Q: The target is the nucleoid-associated protein HY844_02720 from Candidatus Berkelbacteria.

Target sequence: MAVPNFGQMKELYALQKKAKQLQKELKDMEIEAVSTGGEVTVVVSGEMKMVSVDINPEYLNTENKTKLENAIKDAVGQAMGRAQTESATRMQPLLKDMNLPGM

Starting nanobody: EVQLVESGGGLVQPGGSLRLSCAASGFSLSSYYQSWVRQAPGKGLEWIGRILYNGYALYNPSLKSLVTISRDNSKNTLYLQMNSLRAEDTATYYCAREVPVPDRKDYYEIVADYWGQGTTVTVSS

Here is the predicted structure of the unmutated complex.
């Protein structure tokens, strides 16, 4: 294993700072998705954690139970997919910067 | 008749704060989404944020630290609190009623169906 020189150590420290900043950005990011029928809006974080579930009150009754269950699944699926795409897009520049000289 | 009337605009010094109001009539704010949008002179529309049925608000990331959207359903009034105002915040501010609508790709987007006339905020010495 090669020992990094002083310049390589500064580059590794800079990468660590970028990674921490990216993690903070993903944590603070909010992705909104509306179910195909318009019944439910979901907000998730860039870390794919649920932030909010918002139900159109018109559908908040026993007659719409199955519709709401499916709408929640649909909205969550859309939001998670968008969060995954956003995470991947932001990760790409960091992965490119990990290509240090002598590696 | 659906109406949205903004108020509270005016001249404010840099660093100041301002709260805009949007009075709604002809519908209940609790039954719709609402948003704030602004247009600086000579610029396009800039989305500020949206408030959902449950009162959760989402914001334009570039403005999130400077603004707060709130709603008082008992007064049927929407608010925009703005802090640490700068010259670049000079704009006409609009409130809008929003609804989810289907788009051509079989999923919904949220769009404005009614707009207010706007209230002008000028940030200057």
């Amino acid at each position: 294993m090669a020992v990094p020189n002083f310049g390589q150590m500064k580059e590794l420290y800079a990468l660590q700072k970028k990674a921490k900043q990216l993690q903070k950005e993903l944590k603070d990011m909010e992705i909104e998705a509306v179910s195909t029928g318009g019944e439910v809006t979901v907000v998730v974080s860039g870390e794919m954690k649920m932030v909010s579930v918002d139900i159109n009150p018109e559908y908040l009754n026993t007659e719409n139970k199955t519709k709401l269950e499916n709408a929640i699944k649909d909205a969550v699926g859309q939001a998670m997919g968008r969060a995954q795409t956003e995470s991947a897009t932001r990760m790409q520049p960091l992965l490119k910067d990990m290509n240090l000289p002598g590696m | 008749e659906v109406q949205l009337v903004e108020s509270g605009g005016g001249l404010v010094q840099p660093g100041g704060s301002l709260r805009l109001s949007c009075a709604a009539s002809g519908f209940s704010l609790s039954s719709y989404y609402q948003s704030w949008v602004r247009q600086a002179p000579g610029k396009g529309l800039e989305w500020i944020g949206r408030i959902l049925y449950n009162g959760y608000a989402l914001y334009n990331p570039s403005l999130k630290s400077l603004v707060t959207i709130s709603r008082d359903n008992s007064k049927n009034t929407l608010y925009l609190q703005m802090n640490s105002l700068r010259a670049e915040d000079t704009a006409t501010y609009y409130c809008a009623r929003e609804v989810p609508v289907p788009d051509r790709k079989d999923y919904y987007e949220i769009v404005a169906d009614y707009w207010g006339q706007g209230t002008t905020v000028t940030v200057s010495s």

A: All structures and binding effects here are computed rather than measured.

Q: Numbering each chain sequentially, what happens with phenylalanine in place of both Tyr56 and Leu58 in the binder's CDR2?

A: Tyr56 hydrogen-bonds to target Glu30, and Leu58 rests against target Glu32 and Val43. Predicted affinity is far lower, with no reliable pose to show why.

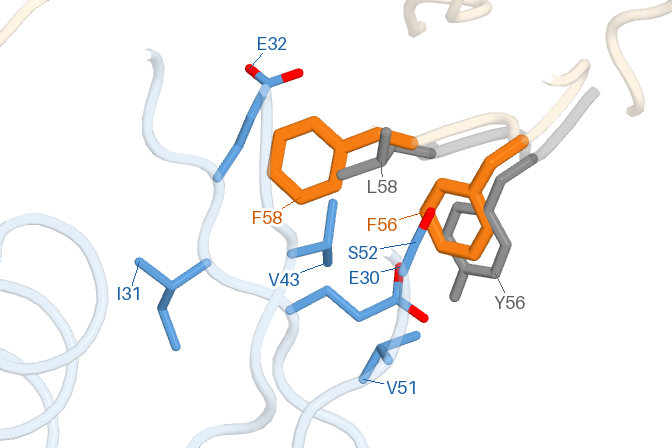
Phenylalanine in place of Tyr56 and Leu58 near target Glu30 and Val43, with old side chains gray, new ones orange and target residues blue. Each close-up shows one of several predicted models, with close polar atoms joined by dashes; the text counts only contacts that most of the models share.

Q: And isoleucine in place of Tyr53, with tyrosine in place of Ala57?

A: Tyr53 lies along target Asp54 to Pro57, while Ala57 grazes target Glu30. This variant is predicted to bind far worse. Its placement is uncertain, and neither replacement can be singled out.

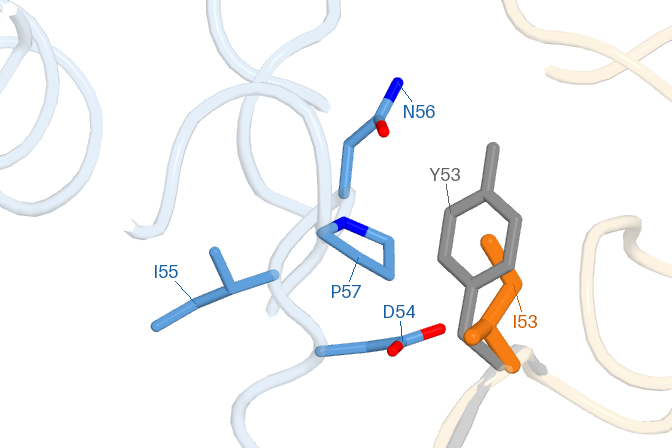
Isoleucine in place of Tyr53, beside target Asp54 to Pro57.

Q: What about isoleucine in place of Leu52 and phenylalanine in place of Tyr107?

A: Leu52 contacts target Asp54; Tyr107, in CDR3, brushes target Gln78 and Arg82. The modelled interaction gets much weaker, leaving no dependable structure to interpret.

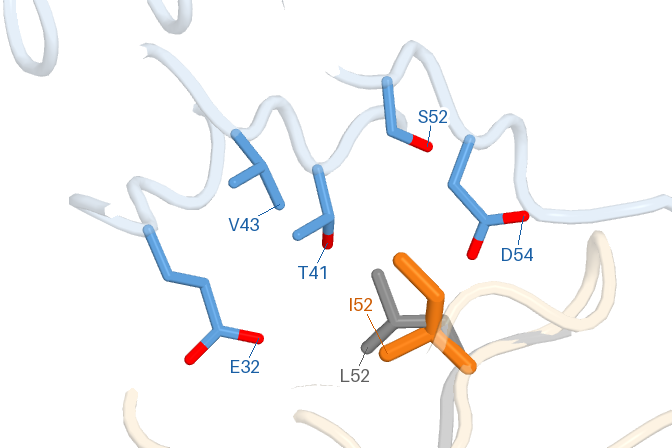
Isoleucine in place of Leu52, near target Val43 and Asp54.

Q: Phenylalanine in place of both Tyr53 and Tyr56?

A: Tyr53 makes a backbone hydrogen bond with target Asp54, and Tyr56 bonds to target Glu30. Predicted affinity is about unchanged. The Glu30 bond goes, but the backbone bond and most packing survive, suggesting that both hydroxyls are dispensable. That casts suspicion on the earlier Leu58 replacement.

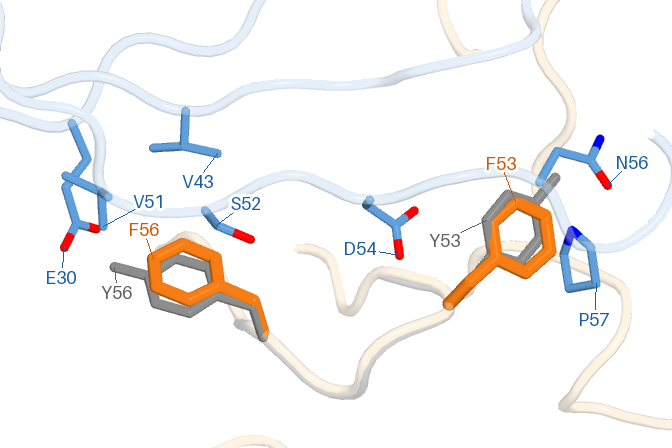
Phenylalanine in place of Tyr53 and Tyr56, with target Val43, Asp54 and Pro57.

Q: In CDR3, glutamate in place of Asp106 and phenylalanine in place of Tyr108?

A: Asp106 skims target Thr36, and Tyr108 covers target Val34 and Thr36 to Gly38. The variant is predicted to bind worse, with no trustworthy pose to explain it. The starting design remains the running best.

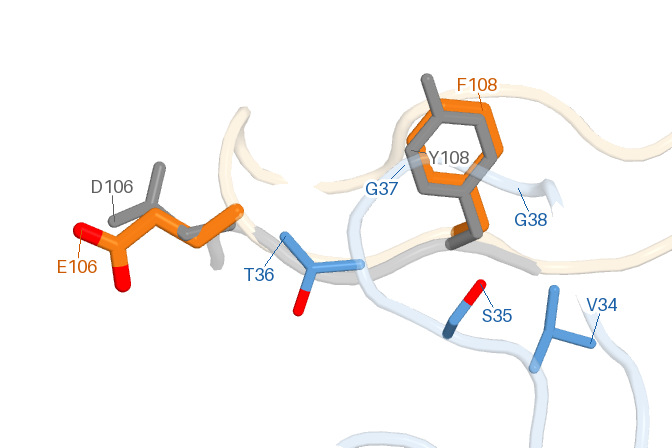
Glutamate in place of Asp106 and phenylalanine in place of Tyr108, near target Val34 to Gly38.

Q: How about lysine in place of Val99 and isoleucine in place of Lys105?

A: Neither original CDR3 residue touches the target steadily. The variant is predicted to bind better and becomes the running best. The new residues make no steady contact either, but binder Pro102 now meets target Thr36, and binder Tyr107 reaches target Glu32 and the Glu30 backbone. Binder Tyr108 loses packing. The effect may be indirect, through a rearranged loop.

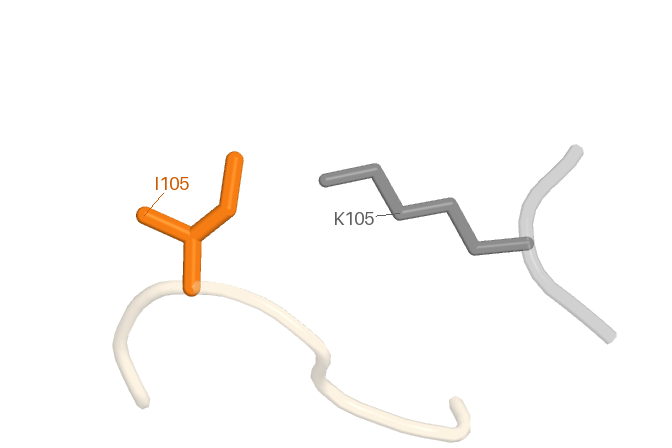
Isoleucine in place of Lys105, with the old binder overlaid on the new pose.

Q: Isoleucine in place of Lys99, with glycine in place of Pro102?

A: Of these, only Pro102 has a steady partner, target Thr36. Predicted affinity is lower. Gly102 makes only glancing contact, and binder Tyr107 loses its hydrogen bond, although binder Arg104 gains a salt bridge to target Glu32. Either replacement could unsettle the loop.

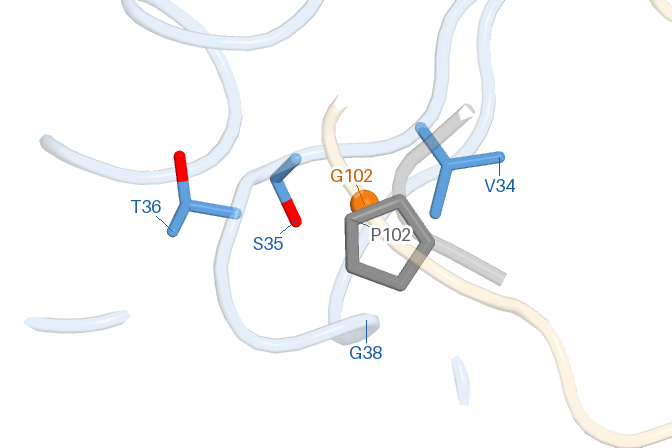
Glycine in place of Pro102, near target Val34 and Thr36.

Q: What if glycine in place of Pro102 comes with asparagine in place of Asp103?

A: Pro102 sits against target Thr36, and Asp103 grazes target Val34, Gln78 and Arg82. Predicted binding stays level, and the running best stands. Asn103 has no steady partner, and the same hydrogen bond is traded for the salt bridge, hinting that losing Lys99 hurt the previous variant.

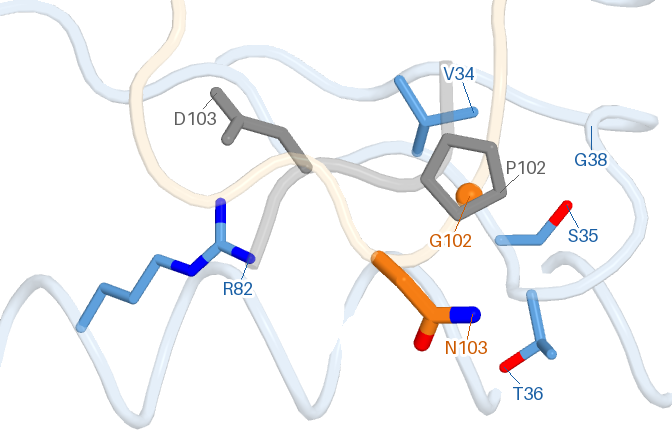
Glycine in place of Pro102 and asparagine in place of Asp103, with target Thr36 and Arg82.

Q: Glutamate in place of Arg104 and serine in place of Tyr107?

A: Arg104 brushes target Arg82, while Tyr107 holds target Glu32 and the Glu30 backbone. This variant is predicted to bind much more weakly. The pose shifts and both positions lose contact. Removing the ring, or adding negative charge near an acidic surface, could be responsible.

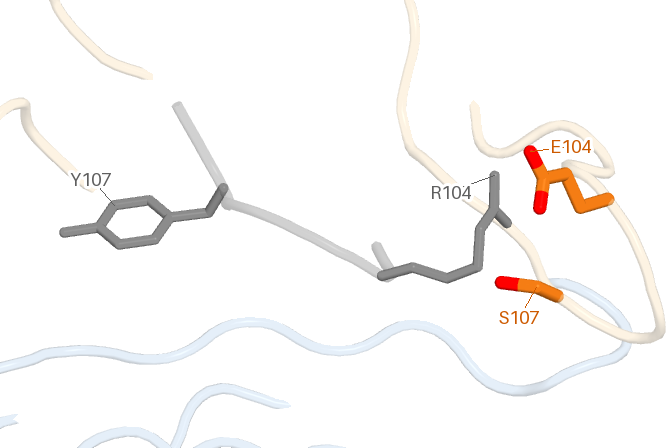
Glutamate in place of Arg104 and serine in place of Tyr107, with the old binder overlaid on the new pose.

Q: And tyrosine in place of Leu52, with glycine in place of Asp103?

A: Leu52 leans only on target Asp54, and Asp103 makes faint contacts. Predicted affinity is higher, making this the running best. Tyr52 hydrogen-bonds to target Glu32 and spreads across Thr41, Val43 and Asp54, while binder Arg104 pairs with that same glutamate. The larger, polar-tipped ring probably fits this mixed surface better, though glycine may contribute.

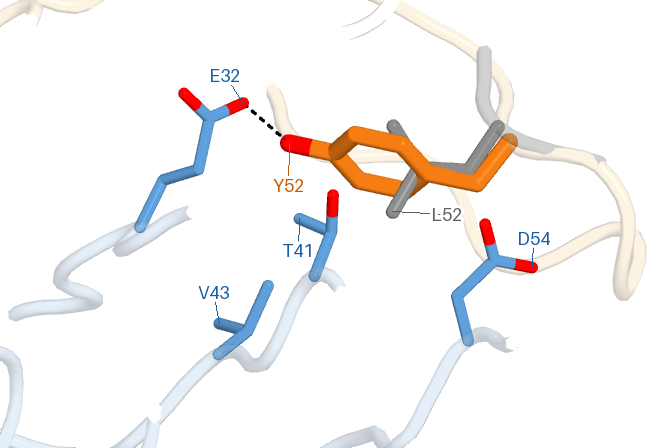
Tyrosine in place of Leu52, with target Glu32, Thr41, Val43 and Asp54.

Q: Leucine in place of Tyr52, with aspartate in place of Ile105?

A: Tyr52 spans that patch, and Ile105 just reaches target Arg82. The modelled interaction gets far weaker. Leu52 keeps only target Asp54, Asp105 has no steady partner, and binder Pro102 loses its packing. This fits a role for the ring without isolating it.

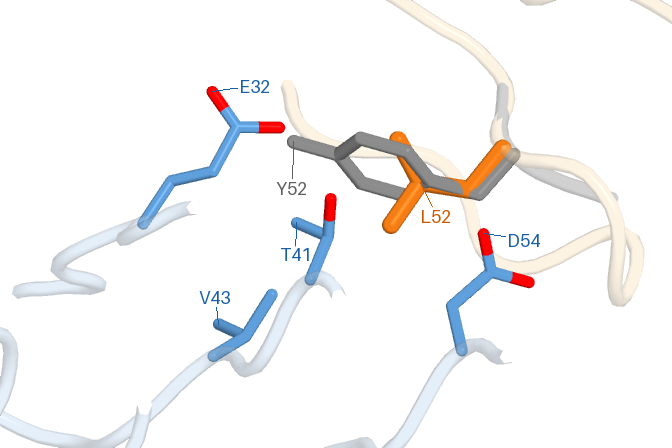
Leucine in place of Tyr52, near target Glu32 and Asp54.

Q: What about leucine in place of both Val101 and Ile105?

A: They lightly touch target Val34 and Arg82, respectively. Predicted affinity is similar, so neither replacement is kept. Leu105 adds a backbone hydrogen bond with target Arg82, apparently to little effect.

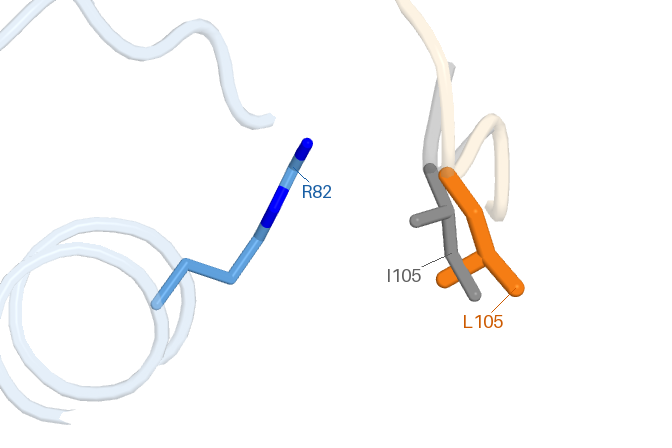
Leucine in place of Ile105, beside target Arg82.

Q: Tyrosine in place of Asn54 and methionine in place of Pro102?

A: Asn54 hydrogen-bonds along the target strand at Ser52, Val53 and Asp54; Pro102 rests on target Val34 and Thr36. The variant is predicted to bind far worse. Tyr54 reaches target Ile55 but loses the Ser52 and Val53 bonds, and Met102 leaves target Val34. A compact amide likely suits this strand better than a bulky ring.

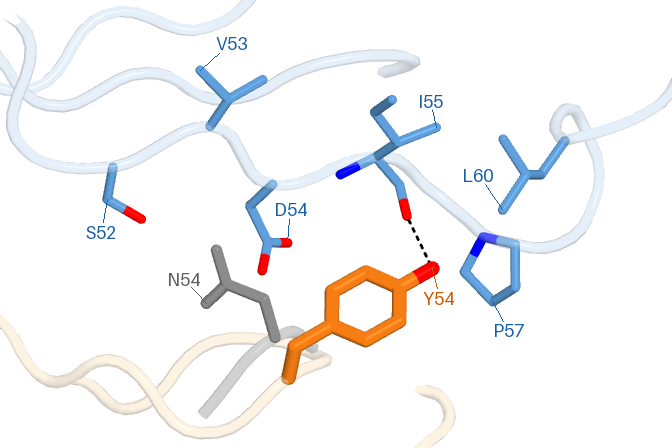
Tyrosine in place of Asn54, along target Ser52 to Ile55.

Q: Histidine in place of Tyr52 and tyrosine in place of Val101?

A: Tyr52 bonds to target Glu32, and Val101 grazes target Val34. The modelled interaction holds about steady, and the running best stays. His52 retains the Glu32 bond, suggesting that another polar ring can serve, while Tyr101 remains peripheral.

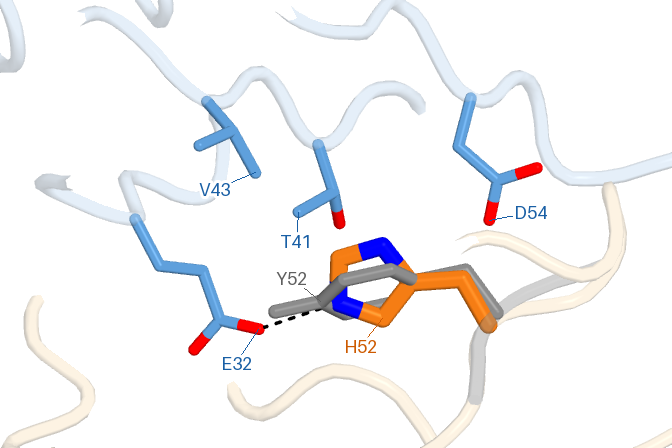
Histidine in place of Tyr52, near target Glu32 and Asp54.

Q: How about asparagine in place of Pro102 and leucine in place of Gly103?

A: Pro102 contacts target Val34 and Thr36; Gly103 skims target Val34 and Arg82. Predicted affinity is much lower. Neither new residue packs firmly, and binder Tyr107 leaves target Glu32, perhaps because the loop changes shape.

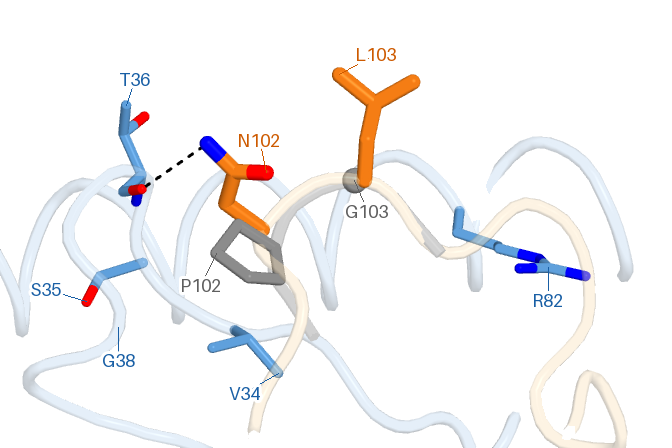
Asparagine in place of Pro102 and leucine in place of Gly103, with target Val34, Thr36 and Arg82.

Q: Lysine in place of Asn54, with tryptophan in place of Val101?

A: Asn54 bonds along the target strand, while Val101 hardly reaches target Val34. This variant is predicted to bind more weakly. Lys54 keeps only the backbone bond with target Asp54, and Trp101 stays marginal, so the lost strand bonds are the likelier cause.

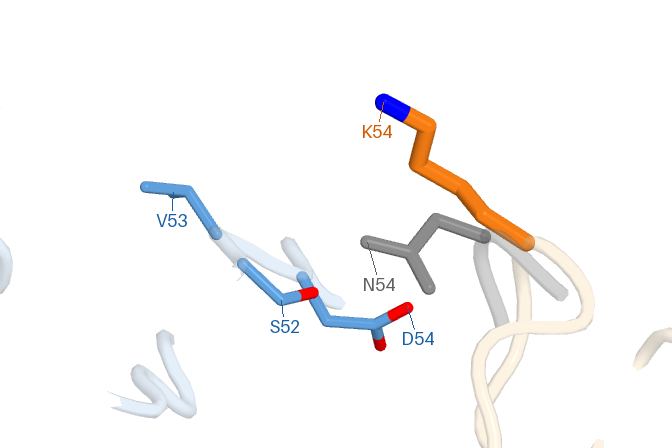
Lysine in place of Asn54, beside target Ser52 to Asp54.

Q: And valine in place of Tyr52, with leucine in place of Gly103?

A: Tyr52 covers target Glu32, Thr41, Val43 and Asp54; Gly103 brushes target Val34 and Arg82. The modelled interaction gets much weaker. Val52 reaches only target Asp54, and Leu103 scarcely touches the target. Both the missing ring and added loop bulk may matter.

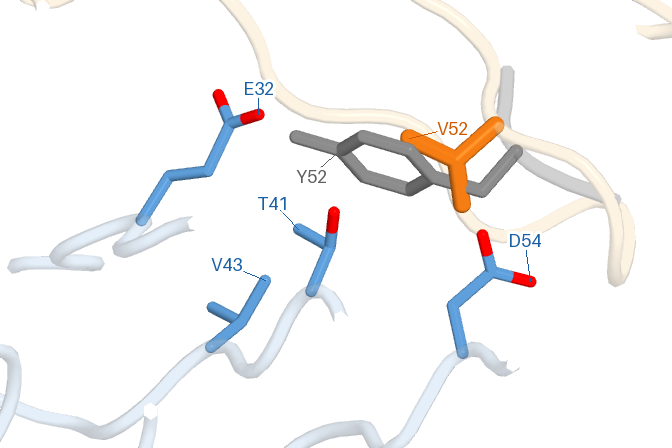
Valine in place of Tyr52, near target Glu32 and Asp54.

Q: Which design is best overall?

A: The one with tyrosine in place of Leu52, lysine in place of Val99, glycine in place of Asp103 and isoleucine in place of Lys105. It is predicted to bind far more tightly than the start, with a confidently modelled interface.

Its sequence: EVQLVESGGGLVQPGGSLRLSCAASGFSLSSYYQSWVRQAPGKGLEWIGRIYYNGYALYNPSLKSLVTISRDNSKNTLYLQMNSLRAEDTATYYCAREKPVPGRIDYYEIVADYWGQGTTVTVSS

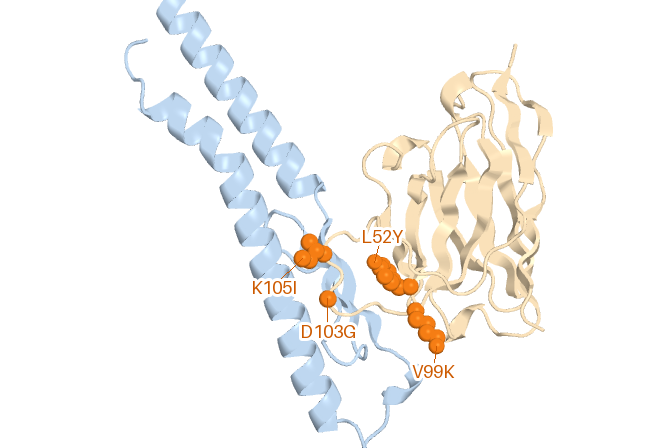
The final complex, with the target pale blue, the binder pale orange and changed side chains as orange spheres.

Q: What does this target want from a binder?

A: The predictions favor hydrogen-bond donors and positive charges facing its acidic strands. Binder Arg50 and Arg104 pair with target Glu32, binder Lys64 pairs with target Glu30, and binder Tyr33 bonds to target Thr41 and Asp54.

In CDR2, they favor a polar ring at 52, aromatics at 53 and 56, asparagine at 54 and probably leucine at 58. In CDR3, they favor Lys99 with a hydrophobic residue at 105, alongside Gly103 and Tyr107. Position 102 appears to accept proline or glycine, and 101 seems tolerant.

They argue against aliphatic residues at 52, long or bulky ones at 54, leucine at 103 and acids at 104 or 105. Because replacements came in pairs, each preference remains an inference.